The target was a Gifsy-1 prophage protein: MKRFISTLVLLCLLTLPAVSQELEEELRFKPGASSIQIKRGIARGESMRFLLGARGGQKMNVVVQSLENNAIFEVVGDGGPLGNSQESAGKQKWSGTLPGYADGTYAIIVSSTRGGSEFNLYVEIR

The starting nanobody, numbered sequentially along its chain, was: QVQLVESGGGLVQAGGSLRLSCAASGSTLRFLKMGWYRQAPGKQRELVAAIYLRGRIEYADSVKGRFTLSRDNAKNTVYLQMNSLKPEDTAVYYCNVALRIDYWGQGTQVTVSS

Co-folded model of the target and the binder:
Amino acid sequence: MKRFISTLVLLCLLTLPAVSQELEEELRFKPGASSIQIKRGIARGESMRFLLGARGGQKMNVVVQSLENNAIFEVVGDGGPLGNSQESAGKQKWSGTLPGYADGTYAIIVSSTRGGSEFNLYVEIR
Amino acid sequence: QVQLVESGGGLVQAGGSLRLSCAASGSTLRFLKMGWYRQAPGKQRELVAAIYLRGRIEYADSVKGRFTLSRDNAKNTVYLQMNSLKPEDTAVYYCNVALRIDYWGQGTQVTVSS
Repeated sequence: MKRFISTLVLLCLLTLPAVSQELEEELRFKPGASSIQIKRGIARGESMRFLLGARGGQKMNVVVQSLENNAIFEVVGDGGPLGNSQESAGKQKWSGTLPGYADGTYAIIVSSTRGGSEFNLYVEIR
Repeated sequence: QVQLVESGGGLVQAGGSLRLSCAASGSTLRFLKMGWYRQAPGKQRELVAAIYLRGRIEYADSVKGRFTLSRDNAKNTVYLQMNSLKPEDTAVYYCNVALRIDYWGQGTQVTVSS
């Protein structure tokens, strides 16, 4: 089986795990704060995964804004996606009550519908 | 692409022990969940044990006190120590990890004879 052109293309897609395709950051609220706003950028084909902890029953609000209106996100908990799970049809605003664990882990995954994006991400947990 | 390498299954007499191992590779992101599910013939796949990113561990009621899940973050590896095995533990055990979606190993057979 010598048809590795697809494998090489796949390896190019797969060999970029250390190249800017996957980024990760923890969100750390200041003591006593219920919200955080951050500015970040992603290149074409990148996504950025923001990790945070929260308790079940809390309400989370997420907003992303970008100059070219091209940043979107999905919210994922340890039991799977929260809300609409369409990968490319993510949200620019989301609100929800978090599932009933005493100490849950959540990810907000920001990506772009087109090209790179510079965005503001606002996250509030009440 | 995430790759999972499972090991440690086999045949053991009731009351015995086995240690399952699952090493995950192919991602630079931390997994939200790592653990084990099992499926006996004619039954649905069920959770055995899972460890979550911040260290919370969940066990099925049927294995609490007998099975211990642990994680080596440096190796992206999760271990399931199975003690006091019963014939009812006989199943195919599947490694599971989660990023955005679940990823599954090929499964390893555990058979507990009475």

Nothing was measured in a lab: every structure and every outcome was a computed prediction.

Round 1 tried Arg54Pro in the binder's CDR2, where the arginine lay against target Gly53. The predicted verdict was a loss. The variant had no reliable pose. Proline removes both a positive charge and a backbone NH, and restricts the loop, any of which may have mattered.

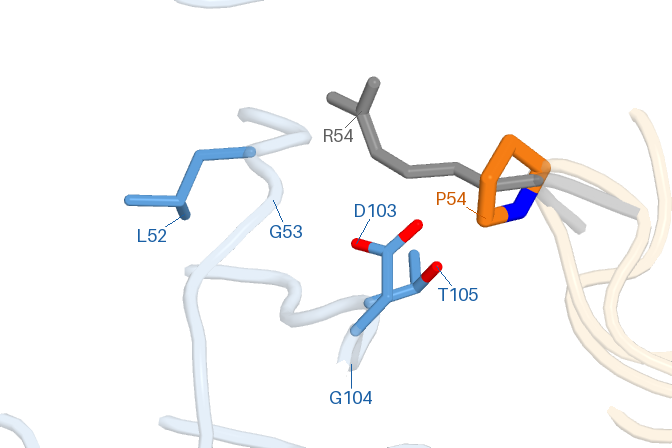
Arg54Pro overlaid on the earlier pose near target Gly53 and Asp103, with the old side chain gray, the new one orange and target residues blue. Dashes in these pictures mark polar contacts in a single prediction; some don't hold up in repeat predictions, and the text doesn't count them.

Round 2 combined Ser27Arg, Leu53Trp and Arg56Tyr. Ser27 had no stable contact, Leu53 packed against target Leu51 and Thr105, and Arg56 formed a salt bridge with target Asp78 while touching Tyr101. Placed in the working design, these shifted predicted binding unfavorably. No convincing complex emerged; added bulk or the missing salt bridge could have been responsible.

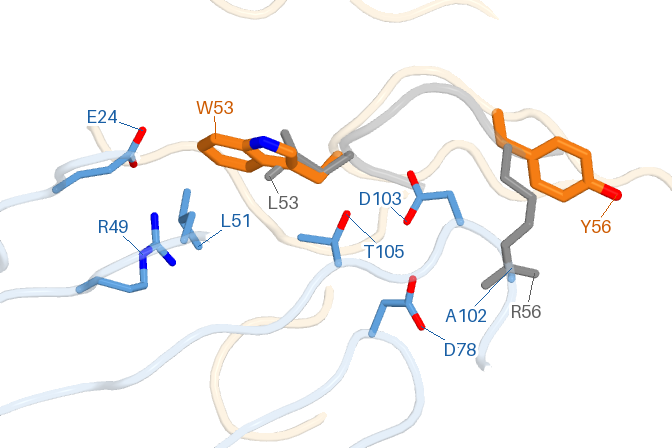
Leu53Trp and Arg56Tyr near target Leu51, Asp78 and Thr105.

Round 3 brought Ile57Thr in CDR2 together with Arg100Asp and Asp102Asn in CDR3. Only Arg100 had held steady contacts, pairing with target Glu74 and resting on Ile109. In the prediction, the set seemed to help binding greatly, and it became the working design.

Thr57 stayed clear of the target, Asp100 grazed target Val76, Pro81 and Ile109, and Asn102 hydrogen-bonded to the backbone of target Asp78 and Gly79. Binder Leu32 moved from target Arg49 to Gly77 and Asp78, while binder Arg56 gave up its salt bridge. A neutral amide plausibly suited this acidic loop better than a carboxylate, though no substitution was tested alone.

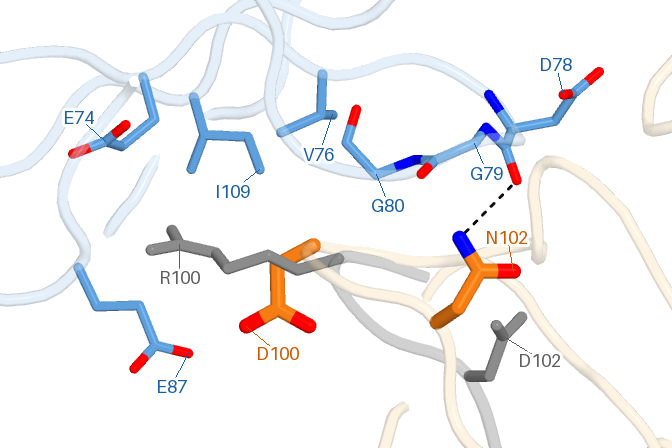
Arg100Asp and Asp102Asn near target Glu74, Asp78, Gly79 and Ile109.

Round 4 tried Leu29Phe, Arg30Gly and Arg56Val. In CDR1, Leu29 packed against target Glu22, Glu24 and Arg49, and Arg30 made salt bridges to Glu24 and Glu26 plus a backbone hydrogen bond to Arg49. Arg56 now bonded to the backbone of target Ala102. Computationally, this binder bound far less favorably than the working design. Its placement was uncertain. Removing Arg30's charge pairing was a likely, but unisolated, cause.

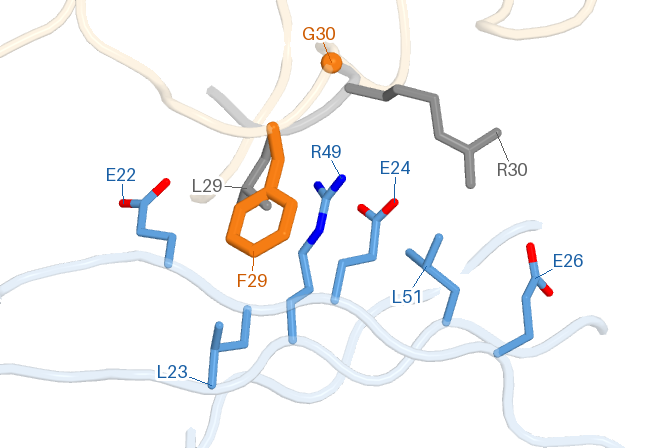
Arg30Gly and Leu29Phe overlaid on the earlier pose near target Glu22, Glu24 and Glu26.

Round 5 tested Ala98Ile, at a CDR3 position that touched target Asp78. The computed verdict was a large loss. With no dependable pose, the reason was unclear; the branched side chain may not have fitted the loop as then arranged.

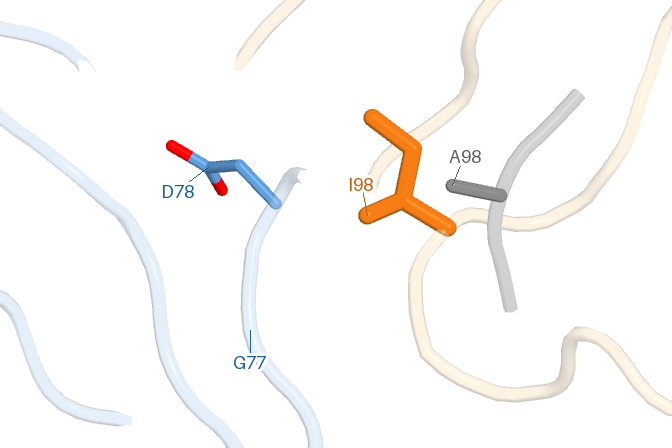
Ala98Ile beside target Gly77 and Asp78.

Round 6 combined Ser27Gly, Leu32Arg and Asn102Ser. Ser27 now hydrogen-bonded to target Glu22, Leu32 lay on Gly77 and Asp78, and Asn102 held the backbone of Asp78 and Gly79. Together the substitutions moved predicted binding sharply downward. The model could not settle on a complex. Shortening two hydrogen-bonding residues and putting a charge at a packing position could each have contributed.

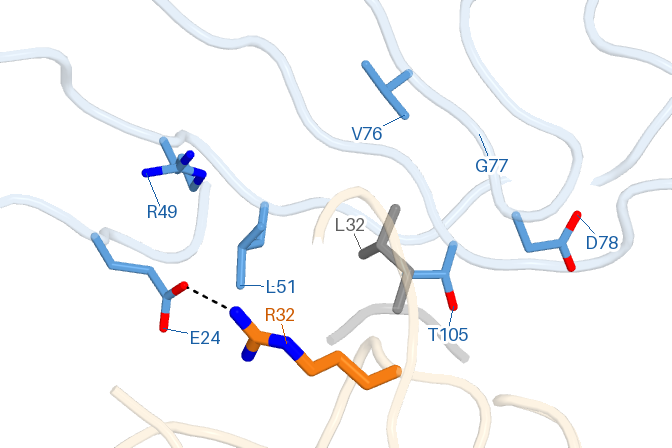
Leu32Arg near target Arg49, Gly77 and Asp78.

Round 7 made only Leu29Val, where leucine rested on target Glu22, Glu24 and Arg49. This seemed to hurt modelled binding badly. No trustworthy pose remained. Charged side chains have nonpolar stems that a leucine can cover, and valine, shorter and branched nearer the backbone, perhaps could not reach them.

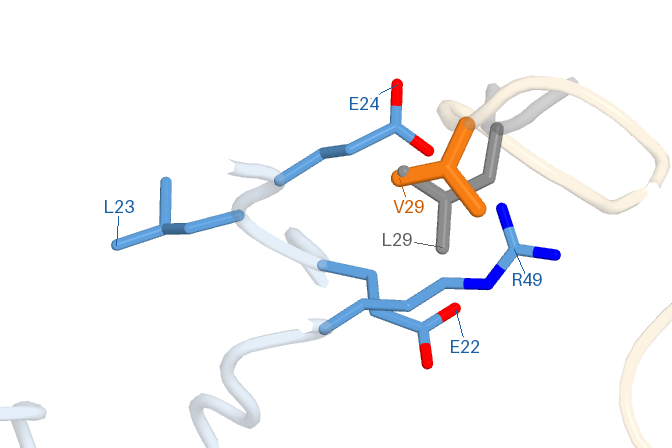
Leu29Val near target Glu22, Glu24 and Arg49.

Round 8 paired Arg56Lys with Leu99Phe. Arg56 packed against target Ala102 and bonded to its backbone, while Leu99 in CDR3 only brushed target Arg49 and Val76. The variant was computed to bind much less well than the working design. Its pose was unresolved. Lysine kept the charge, so the loss of arginine's shape, crowding by phenylalanine, or both may have been at fault.

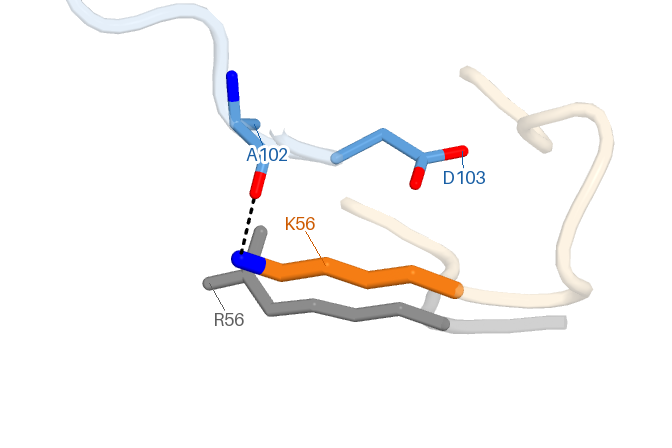
Arg56Lys beside target Ala102 and Asp103.

Round 9 tried Ser27Asp, Arg54Lys and Arg56Ser. Ser27 bonded to target Glu22 and Arg56 to Ala102. Arg54 now linked three target residues, with a salt bridge to Glu26, a backbone hydrogen bond to Asp103 and a hydrogen bond to Thr105. The predicted verdict was a heavy loss. No reliable complex formed. Aspartate may have been repelled by Glu22, and lysine lacks the broad guanidinium group that lets arginine serve several partners.

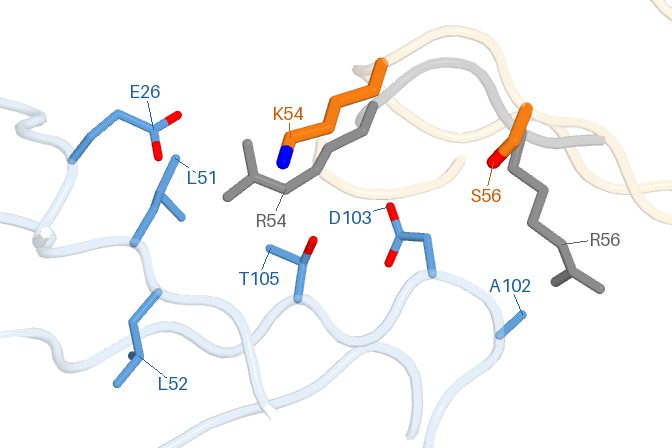
Arg54Lys and Arg56Ser overlaid on the earlier pose near target Glu26, Ala102 and Thr105.

Round 10 tested Tyr52Trp in CDR2, where tyrosine packed against target Asp78, Ala102 and Asp103. In the working design, it shifted predicted binding very unfavorably. The binder could not be placed with confidence. Being aromatic was apparently not enough: tyrosine's size or hydroxyl may have mattered between these two target loops.

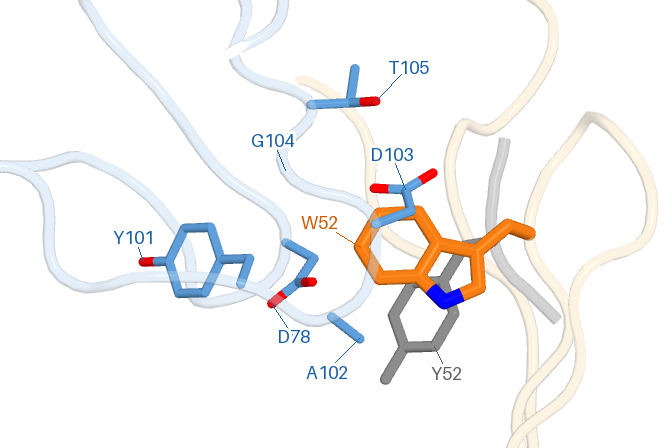
Tyr52Trp overlaid on the earlier pose near target Asp78, Ala102 and Asp103.

Round 11 combined Leu32Ile, Lys33Ser and Tyr52Asp. All three original residues touched target Asp78, with Lys33 bonding to its backbone; Leu32 also met Gly77, and Tyr52 met Ala102 and Asp103. The set looked very harmful to predicted binding. It gave no firm pose. Removing a positive charge and adding a negative one beside target aspartates probably worked against it.

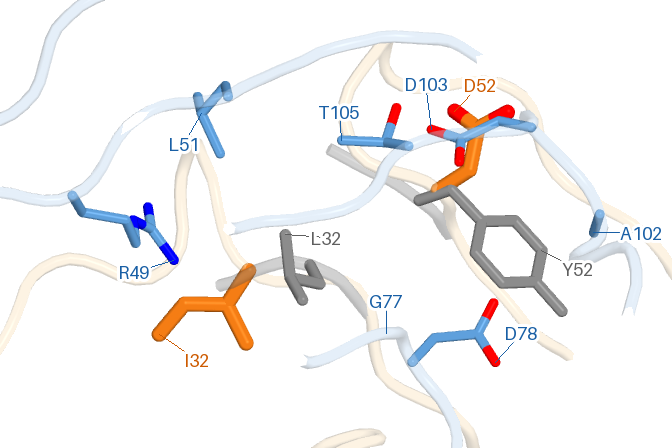
Leu32Ile and Tyr52Asp overlaid on the earlier pose near target Gly77, Asp78 and Asp103.

Round 12 paired Met34Arg with Asp100Glu. Met34, in CDR1, had no steady target contact, and Asp100 lightly touched target Val76, Pro81 and Ile109. Computationally, this binder bound better than the working design, and replaced it.

Arg34 also stayed off the target, and Glu100 kept the same faint contacts. Elsewhere, binder Thr28 gained a backbone hydrogen bond to target Glu22, and binder Leu32 reached target Val76. The substituted residues' own contacts did not explain the gain, which may have come from repositioned loops.

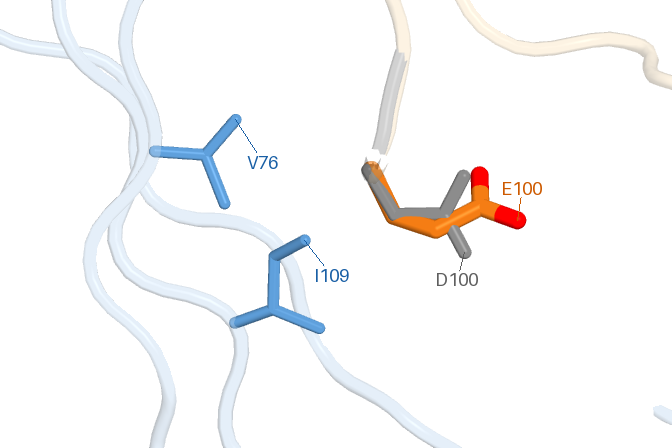
Asp100Glu near target Val76 and Ile109.

Round 13 returned to Ala98Ile, with the alanine still against target Asp78. The predicted verdict was a gain, and the substitution was kept.

Ile98 packed on target Gly79 and Gly80, while binder Lys33 lost its firm hold on target Asp78 and binder Leu53 its packing on target Leu51. Glycines leave the backbone exposed for a larger side chain to cover. Since the same substitution had lost in round 5, its benefit apparently depended on Arg34, Glu100 or both.

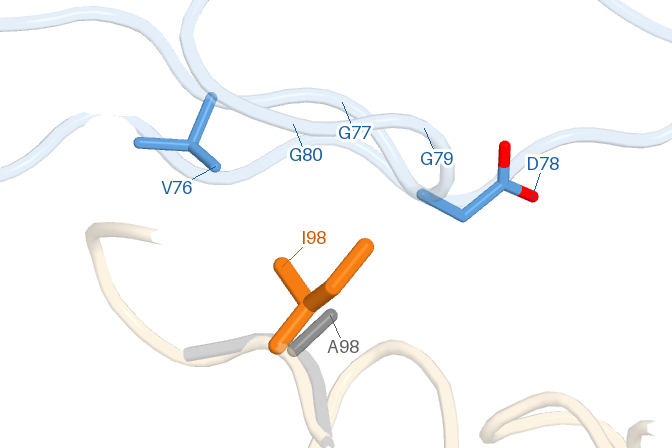
Ala98Ile near target Asp78, Gly79 and Gly80.

Round 14 tried Leu29Arg and Tyr52Asp. Leu29 lay on target Glu22 and Glu24, and Tyr52 on Asp78. The pair pushed predicted binding far below the working design's. No credible pose was found. Arginine might have complemented the glutamates, but target Arg49 was also nearby, and Asp52 would have faced a like charge. Neither effect was isolated.

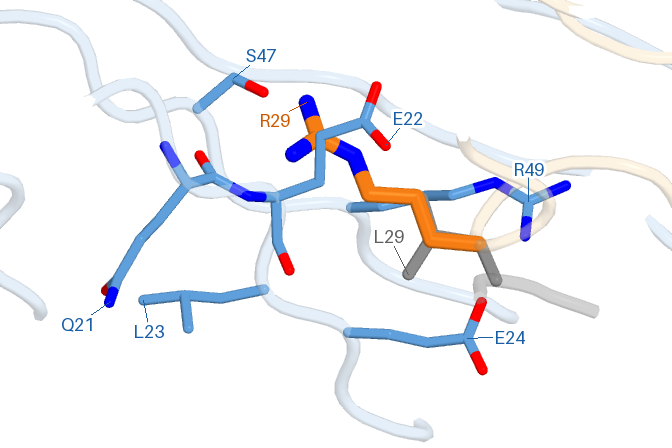
Leu29Arg overlaid on the earlier pose near target Glu22, Glu24 and Arg49.

Round 15 combined Ile98Ser and Glu100Arg. Ile98 covered target Gly79 and Gly80, while Glu100 skimmed Glu74, Val76, Pro81 and Ile109. These appeared to weaken modelled binding greatly.

Ser98 hydrogen-bonded to the backbone of target Asp78, and Arg100 restored the salt bridge to Glu74 and the packing on Ile109. However, the packing on the glycines vanished, as did binder Arg54's bond to target Thr105. The new polar contacts apparently did not make up for these losses.

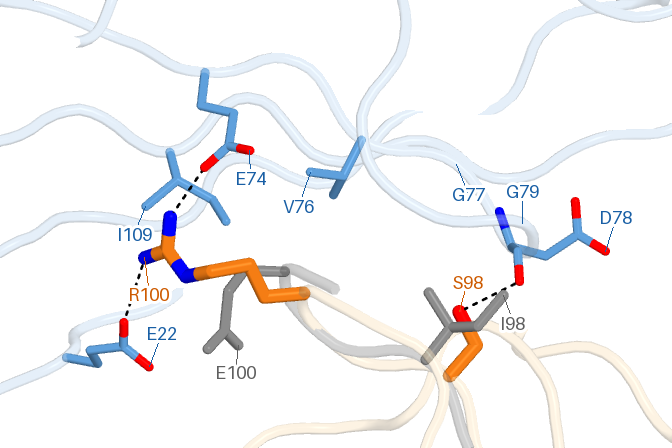
Ile98Ser and Glu100Arg near target Glu74, Asp78, Gly79 and Ile109.

Round 16 tried Lys33Leu, Glu58Asp and Glu100Arg. All three original contacts were slight: Lys33 with target Asp78, Glu58 in CDR2 with Tyr101, and Glu100 with the patch around Glu74. The variant was predicted to bind far less favorably than the working design. It lacked a dependable pose, and such faint contacts did not explain the drop, although Arg100 had again accompanied a loss.

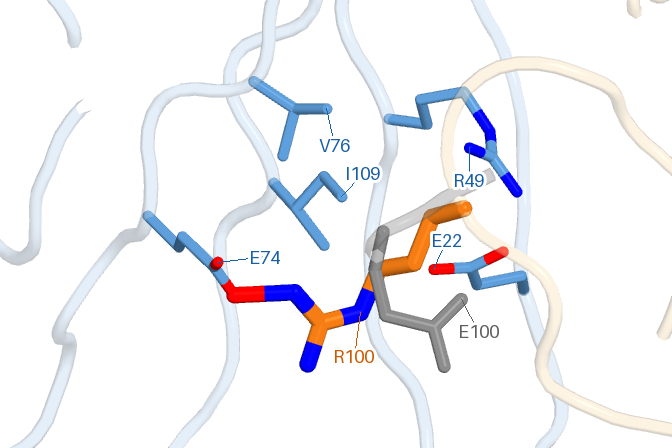
Glu100Arg near target Glu74, Val76 and Ile109.

The best design was that of round 13, carrying Met34Arg, Ile57Thr, Ala98Ile, Arg100Glu and Asp102Asn. It had a confidently modelled interface and far better predicted binding than the start: QVQLVESGGGLVQAGGSLRLSCAASGSTLRFLKRGWYRQAPGKQRELVAAIYLRGRTEYADSVKGRFTLSRDNAKNTVYLQMNSLKPEDTAVYYCNVILEINYWGQGTQVTVSS

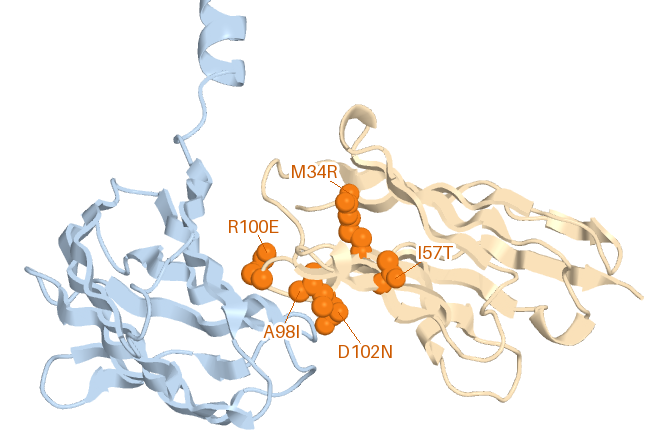
The final complex, with the target pale blue, the binder pale orange and side chains that differ from the start as orange spheres.

Overall, the predictions favored a binder that met the target's acidic strand with arginines: Arg30 against target Glu24 and Glu26, and Arg54 against Glu26 and Thr105. Around these they favored closely fitted packing, with binder Leu29 on target Glu22 and Glu24, Leu32 on Val76 to Asp78 and Thr105, and Tyr52 on Asp78. Isoleucine at binder position 98 suited target Gly79 and Gly80, but only once Arg34 and Glu100 were present. Neutral Asn102 and an acidic residue at 100 were also favored, though only ever in combinations.

The predictions disfavored valine at binder position 29, tryptophan at 52 and proline at 54, each tested alone. Combinations that placed aspartate at 52, replaced Arg30 or Arg56, or restored Arg100 also fared poorly, so an available salt bridge was not by itself a reason to expect tighter binding.